# Editing a minibinder against a bacterial DUF3310 protein

The site on this bacterial DUF3310 domain-containing protein posed a mixed chemical problem. Its largely helical surface set aromatic and methionine side chains among charged ones, so a binder had to cover greasy patches without stranding nearby charges away from water. All structures and effects described here came from computer modelling, not measurement.

Target sequence: MVNNPPHYKDASGIECIEVTKHMQFCGGNCFKYLYRAGQKGDAVEDLKKAAWYAERAWIMSEVLNKEAMDGVRLVAKHRTGNIAQAMNFLAEDFWGMVEMRIKSEITRLENE

Starting binder, 71 residues: MSDSERLKALFKEADKKGLPLEDVAEEIASNRELAAAFKELFRRVRKSGDGSRPRSSKEVYEELKRRLLSE

Co-folded model of the target and the binder:
Amino acid sequence: MVNNPPHYKDASGIECIEVTKHMQFCGGNCFKYLYRAGQKGDAVEDLKKAAWYAERAWIMSEVLNKEAMDGVRLVAKHRTGNIAQAMNFLAEDFWGMVEMRIKSEITRLENE
Amino acid sequence: MSDSERLKALFKEADKKGLPLEDVAEEIASNRELAAAFKELFRRVRKSGDGSRPRSSKEVYEELKRRLLSE
């Protein structure tokens, strides 16, 4: 179970909930775990959850509205590498590439 | 050059050089119009399956790559 509330701010200054409140269930959870990964706890476990929700968002054909898209891209500007790429694909509700970028990050972290 | 032609060029260059997905993904992810075009193609490949079971993201990506490389 994830113990940390999504209300903490990252370097963007934007709370996770300010973005996810505009999103559908699976996409919102995918973003939550992407937002949190590397911030606290076990990043690989968070990314595995994010990948799972990305696949479910794909199955459910979830889409982002403008508010969610804009929020995701603002957060992504303060990230790098696979996480930033995943968020930029997420802003386009491109769940397949979100999943693939997340899995690349898991592989990268497991090979450190 | 159109977004479709840009996508084809990106995949052809990566294929010729044997470059990893990361090189192509970075370019696509950083350009909103290019990402939207790639998503539309991805969606079409996903829907072109026979519907027997959902194809994985990897399967769809590999098929899309194949189509872009073959023209």

In each round, a script edited the parent, meaning the best design up to that point. Edits were carried forward only when they improved on it.

## Round 1: A29L

Binder Ala29, in helix 2, rested against target Phe89. With leucine there, the design was a poorer predicted binder. The model could not place the complex with confidence, leaving no reliable contacts to interpret, though the larger side chain may have lacked room.

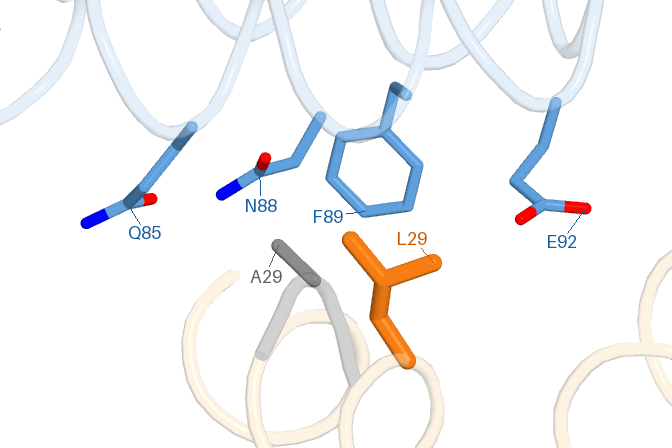
A29L is shown near target Gln85, Asn88, Phe89 and Glu92, with the old side chain gray, the new one orange and target residues blue. Only one of the repeated predictions is pictured each time, with dashes for its possible hydrogen bonds; the text goes by what most predictions agree on, which may be fewer bonds.

## Round 2: A29M

The same alanine, lying on target Phe89, became methionine. This too gave a poorer predicted binder, again with an uncertain binding geometry. Since a flexible chain fared no better than a branched one, the position probably suited a small residue.

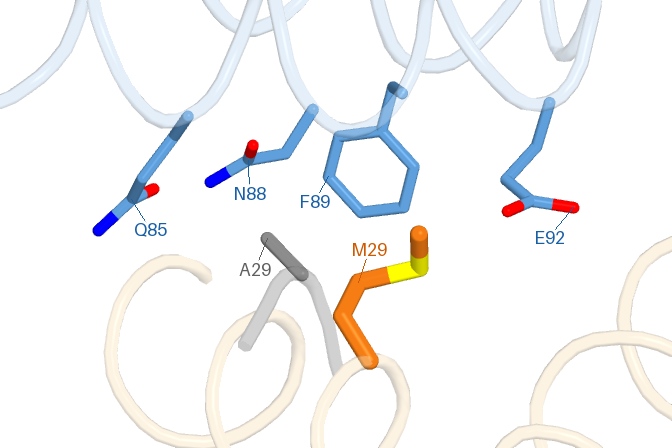
A29M is shown with target Gln85, Asn88, Phe89 and Glu92.

## Round 3: A35I

Binder Ala35, in helix 3, only grazed target Glu92 and Phe94. Isoleucine made the design a far better predicted binder and was carried forward. It packed against target Asn88, Phe89 and Glu92, while the backbone of binder Ala29 gained a hydrogen bond to Asn88. The branched hydrocarbon likely filled space that a methyl group had left open.

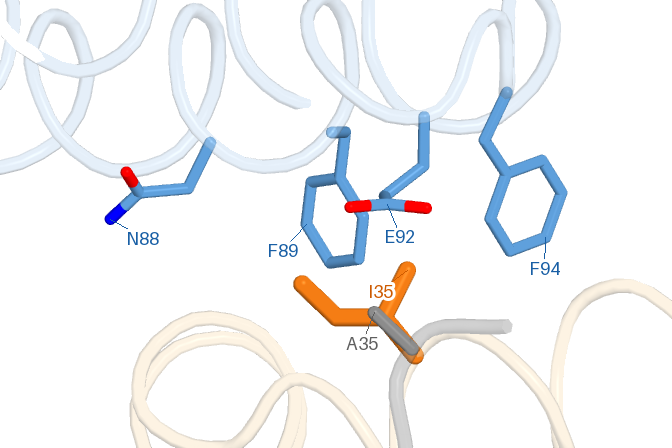
A35I is shown with target Asn88, Phe89, Glu92 and Phe94.

## Round 4: E22D and E26A

In binder helix 2, Glu22 brushed target Asn82, Gln85, Arg101 and Ser104, while Glu26 lay against Gln85. The edited design was a better predicted binder and became the parent. Asp22 formed a salt bridge with target Arg101, and Ala26 hardly reached Gln85. The shorter acid may have positioned its charge better, but neither edit was tested alone.

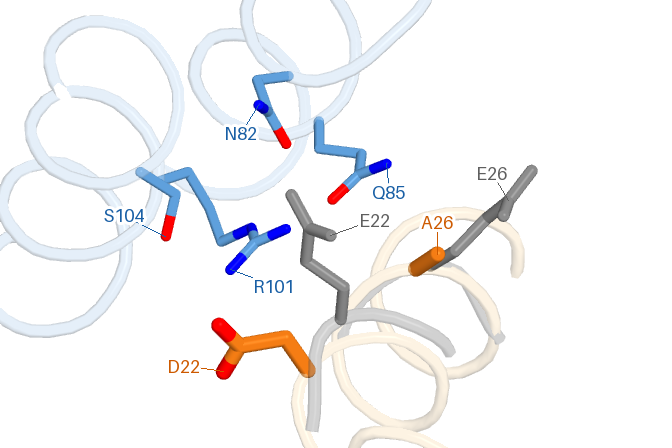
E22D and E26A are shown with target Asn82, Gln85, Arg101 and Ser104.

## Round 5: D22A and V60A

Binder Asp22 paired with target Arg101, and binder Val60, in helix 4, leaned on target Trp58. Trimming both to alanine produced a poorer predicted binder. The salt bridge vanished and the tryptophan contact faded, and either loss could have been responsible. New hydrogen bonds from binder Arg46 to target Ser61 and the Ile59 backbone apparently did not compensate.

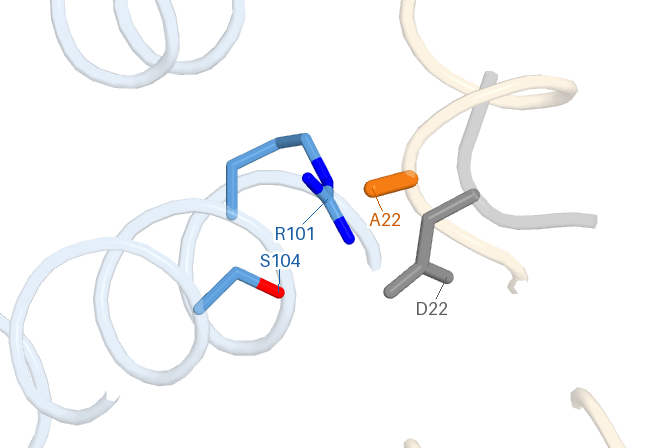
D22A is shown with target Arg101 and Ser104.

## Round 6: D22W and A26E

These edits replaced binder Asp22, the partner of target Arg101, and Ala26, which skimmed target Gln85. The result was a poorer predicted binder. Trp22 and the restored Glu26 made only glancing contacts, so the design seemed to have surrendered a charge pair for little packing in return.

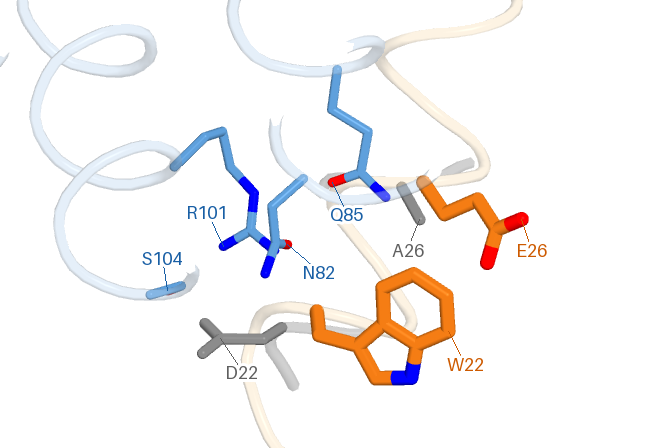
D22W and A26E are shown with target Asn82, Gln85, Arg101 and Ser104.

## Round 7: S57D and Y61K

In binder helix 4, Ser57 hydrogen-bonded to target Glu99 and nestled against Trp58, Gly96 and Met100. Binder Tyr61 covered target Met97 and Met100. Together the edits yielded a far poorer predicted binder.

Asp57 bridged to target Lys103 but lost the Glu99 bond, and Lys61 kept only Met100. The binder also shifted, with its Phe42 leaving target Trp58. Putting an acid beside Glu99 and removing a ring from the methionines were both plausible costs.

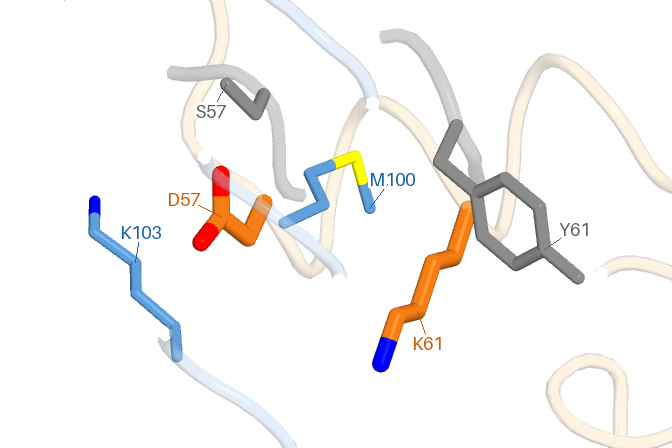
S57D and Y61K are shown with target Met100 and Lys103, with the old binder superimposed on the new pose.

## Round 8: I35L and S57N

Binder Ile35 sat against target Asn88, Phe89 and Glu92, while binder Ser57 bonded to Glu99 and touched Trp58, Gly96 and Met100. This variant was a far poorer predicted binder.

Leu35 exchanged target Asn88 for Phe94. Asn57 hydrogen-bonded to target Glu55, Trp58 and Glu99, yet binder helix 2 lost packing on Gln85, Phe89 and Arg101. Either new shape may have disturbed the fit enough to outweigh the added bonds.

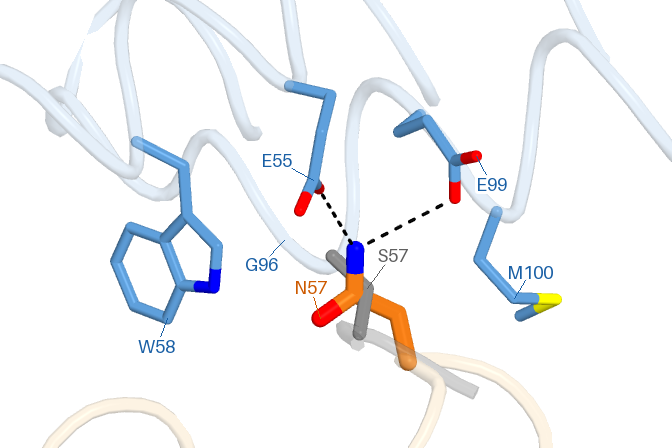
S57N is shown with target Glu55, Trp58, Gly96, Glu99 and Met100.

## Round 9: A25W and K39M

Binder Ala25, in helix 2, touched target Arg101. Binder Lys39, in helix 3, formed a salt bridge with target Asp93, bonded to the Glu92 backbone and lay along Phe94. A far poorer predicted binder resulted. Trp25 added contact with target Met97, but Met39, lacking an amino group, retained only the Phe94 packing. The lost polar bonds were a likely cost, although tryptophan's bulk could also have contributed.

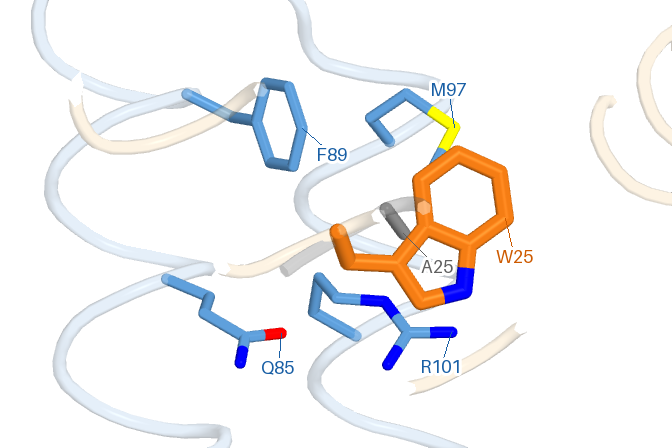
A25W is shown with target Gln85, Phe89, Met97 and Arg101.

## Round 10: K39I and F42W

Binder Lys39 engaged target Glu92, Asp93 and Phe94, and nearby binder Phe42 packed against target Trp58, Phe94 and Gly96. Changing both gave a far poorer predicted binder. Ile39 touched target Glu92 and Phe94 without polar bonds, while Trp42 traded Trp58 for Met97. As in round 9, the result suggested a need for lysine's charged tip, without isolating it.

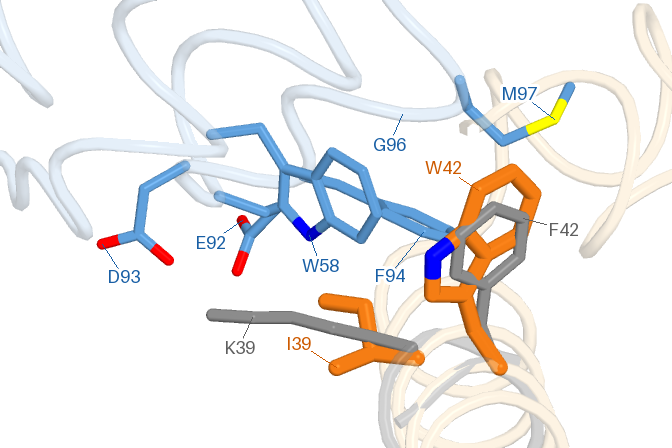
F42W and K39I are shown with target Trp58, Glu92, Asp93, Phe94, Gly96 and Met97.

## Round 11: D22G and Y61K

Binder Asp22 held target Arg101, and binder Tyr61 spanned target Met97 and Met100. The new design was a far poorer predicted binder. Gly22 could form no salt bridge, and Lys61 again reached only Met100. Both designs containing Y61K fell steeply, consistent with the methionines favoring a broad ring, though glycine may also have loosened helix 2.

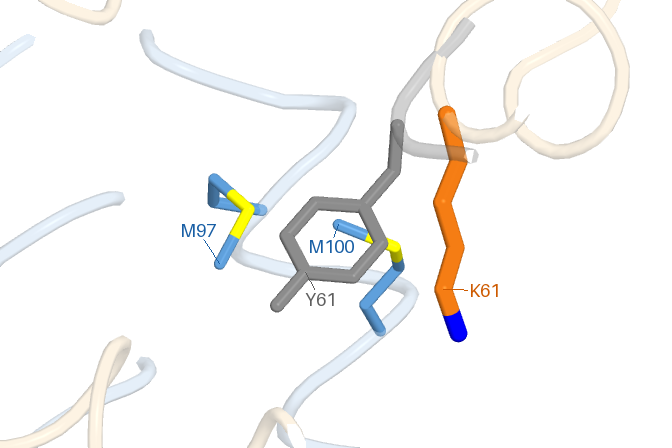
Y61K is shown with target Met97 and Met100.

## Round 12: A25P and F38L

Binder Ala25 lay against target Arg101, and binder Phe38, in helix 3, against target Phe94 and Met97. The pair made a better predicted binder, and both edits were kept.

Pro25 settled on target Phe89 and Met97, Leu38 retained Phe94, and binder Ser57 gained hydrogen bonds to target Glu55. Proline's compact ring may have covered surface vacated by the phenylalanine. Some contacts disappeared, including the bridge from binder Asp22 to target Arg101, which was therefore not essential in this arrangement.

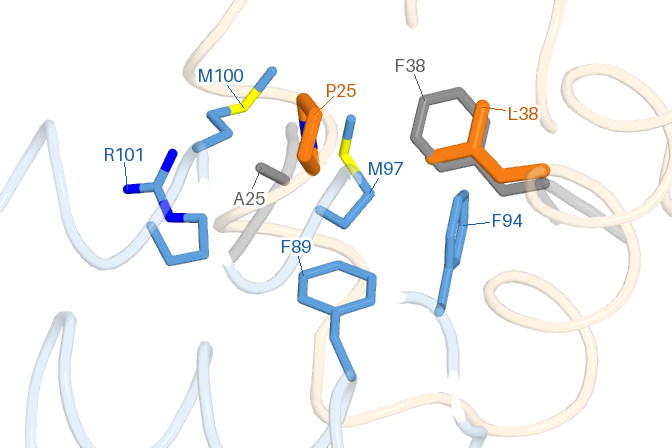
A25P and F38L are shown with target Phe89, Phe94, Met97, Met100 and Arg101.

## Round 13: R55L and K58E

Binder Arg55, in a loop, made a backbone hydrogen bond to target Trp58, whereas binder Lys58, in helix 4, had no lasting target contact. The variant was a poorer predicted binder. Leu55 lost the bond, and Glu58 rested on target Met100. The missing bond or the more negative charge near an acidic surface may have outweighed packing gained elsewhere.

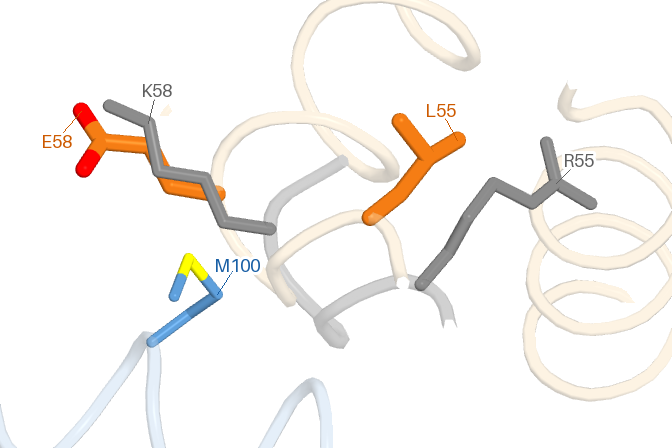
R55L and K58E are shown with target Met100.

## Round 14: A36R and K58E

Neither binder Ala36, in helix 3, nor binder Lys58 consistently touched the target. Editing both led to a poorer predicted binder. Arg36 took over the salt bridge to target Glu92 from binder Arg32 and approached the like-charged target Arg73. Glu58 only brushed target Met100, and binder Arg46 and Ser57 each lost a hydrogen bond, possibly loosening that end of the interface.

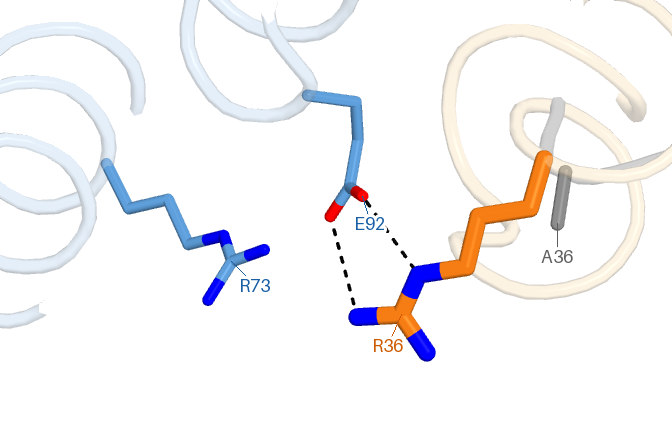
A36R is shown with target Arg73 and Glu92.

## Round 15: A36R

Binder Ala36, which had no regular target partner, became arginine on its own. The design was about as good a predicted binder as the parent, which stayed in place. Arg36 again displaced binder Arg32 at target Glu92, apparently just swapping one salt bridge for another. This pointed to K58E as the liability in round 14, for reasons its own slight contact did not explain.

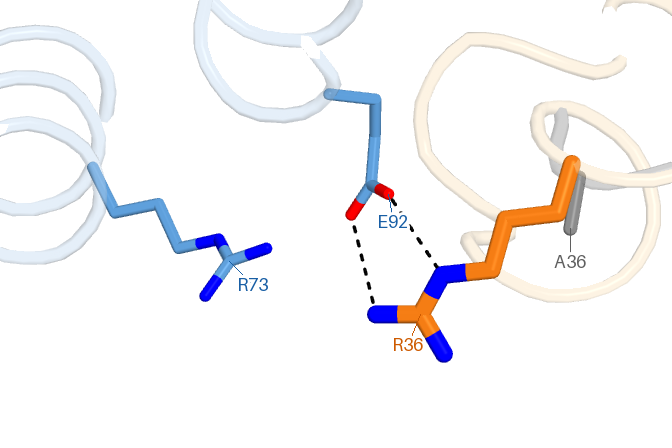
A36R is shown with target Arg73 and Glu92.

## Round 16: R43E and S56T

Binder Arg43, in helix 3, made no stable target contact, and binder loop residue Ser56 grazed target Glu55 and Trp58. The variant was a comparable predicted binder and was not kept. Glu43 barely reached target Trp58 and Thr56 remained marginal, suggesting that both sat on a tolerant rim.

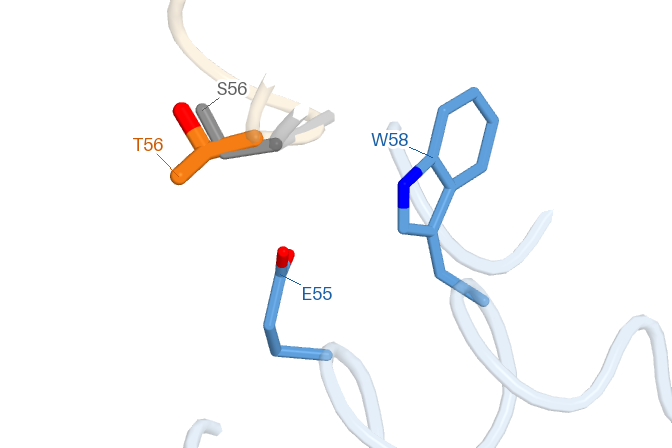
S56T is shown with target Glu55 and Trp58.

## The resulting design

The overall best came from round 12 and carried E22D, A25P, E26A, A35I and F38L. It was a far better predicted binder than the start, with a confidently modelled interface.

Final sequence: MSDSERLKALFKEADKKGLPLDDVPAEIASNRELIAALKELFRRVRKSGDGSRPRSSKEVYEELKRRLLSE

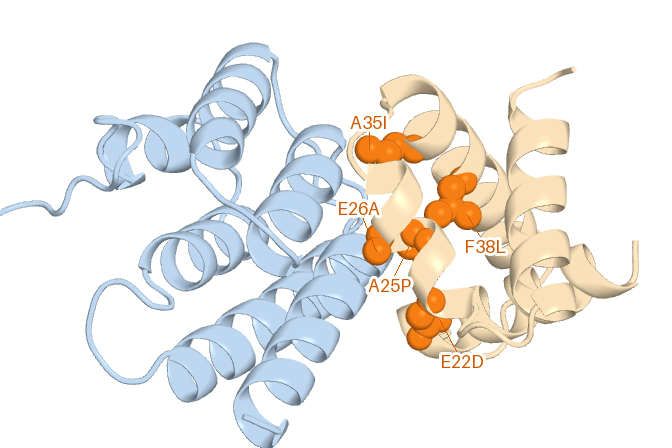
The whole final complex is shown with the target pale blue, the binder pale orange and the side chains that differ from the start as orange spheres.

## What the target wanted

The predictions favored closely fitted nonpolar side chains around target Phe89, Phe94 and Met97. Binder Ile35 was the clearest single gain, alongside a small Ala29 and the jointly introduced Pro25 and Leu38. Binder Phe42 and Val60 covered target Trp58, and the ring of binder Tyr61 covered Met97 and Met100.

Among polar positions, the models favored binder Lys39 at target Asp93 and the Glu92 backbone, and a small hydrogen-bonding Ser57 between target Glu55 and Glu99. Binder Asp22 was preferred near target Arg101, although it ended with only a backbone hydrogen bond. Much of this evidence came from paired edits.

The changes to avoid, by prediction, were bulk at binder position 29, hydrocarbon in place of Lys39, larger polar residues at 57, lysine at 61 and glutamate at 58. Added salt bridges or hydrogen bonds did not by themselves make a better predicted binder.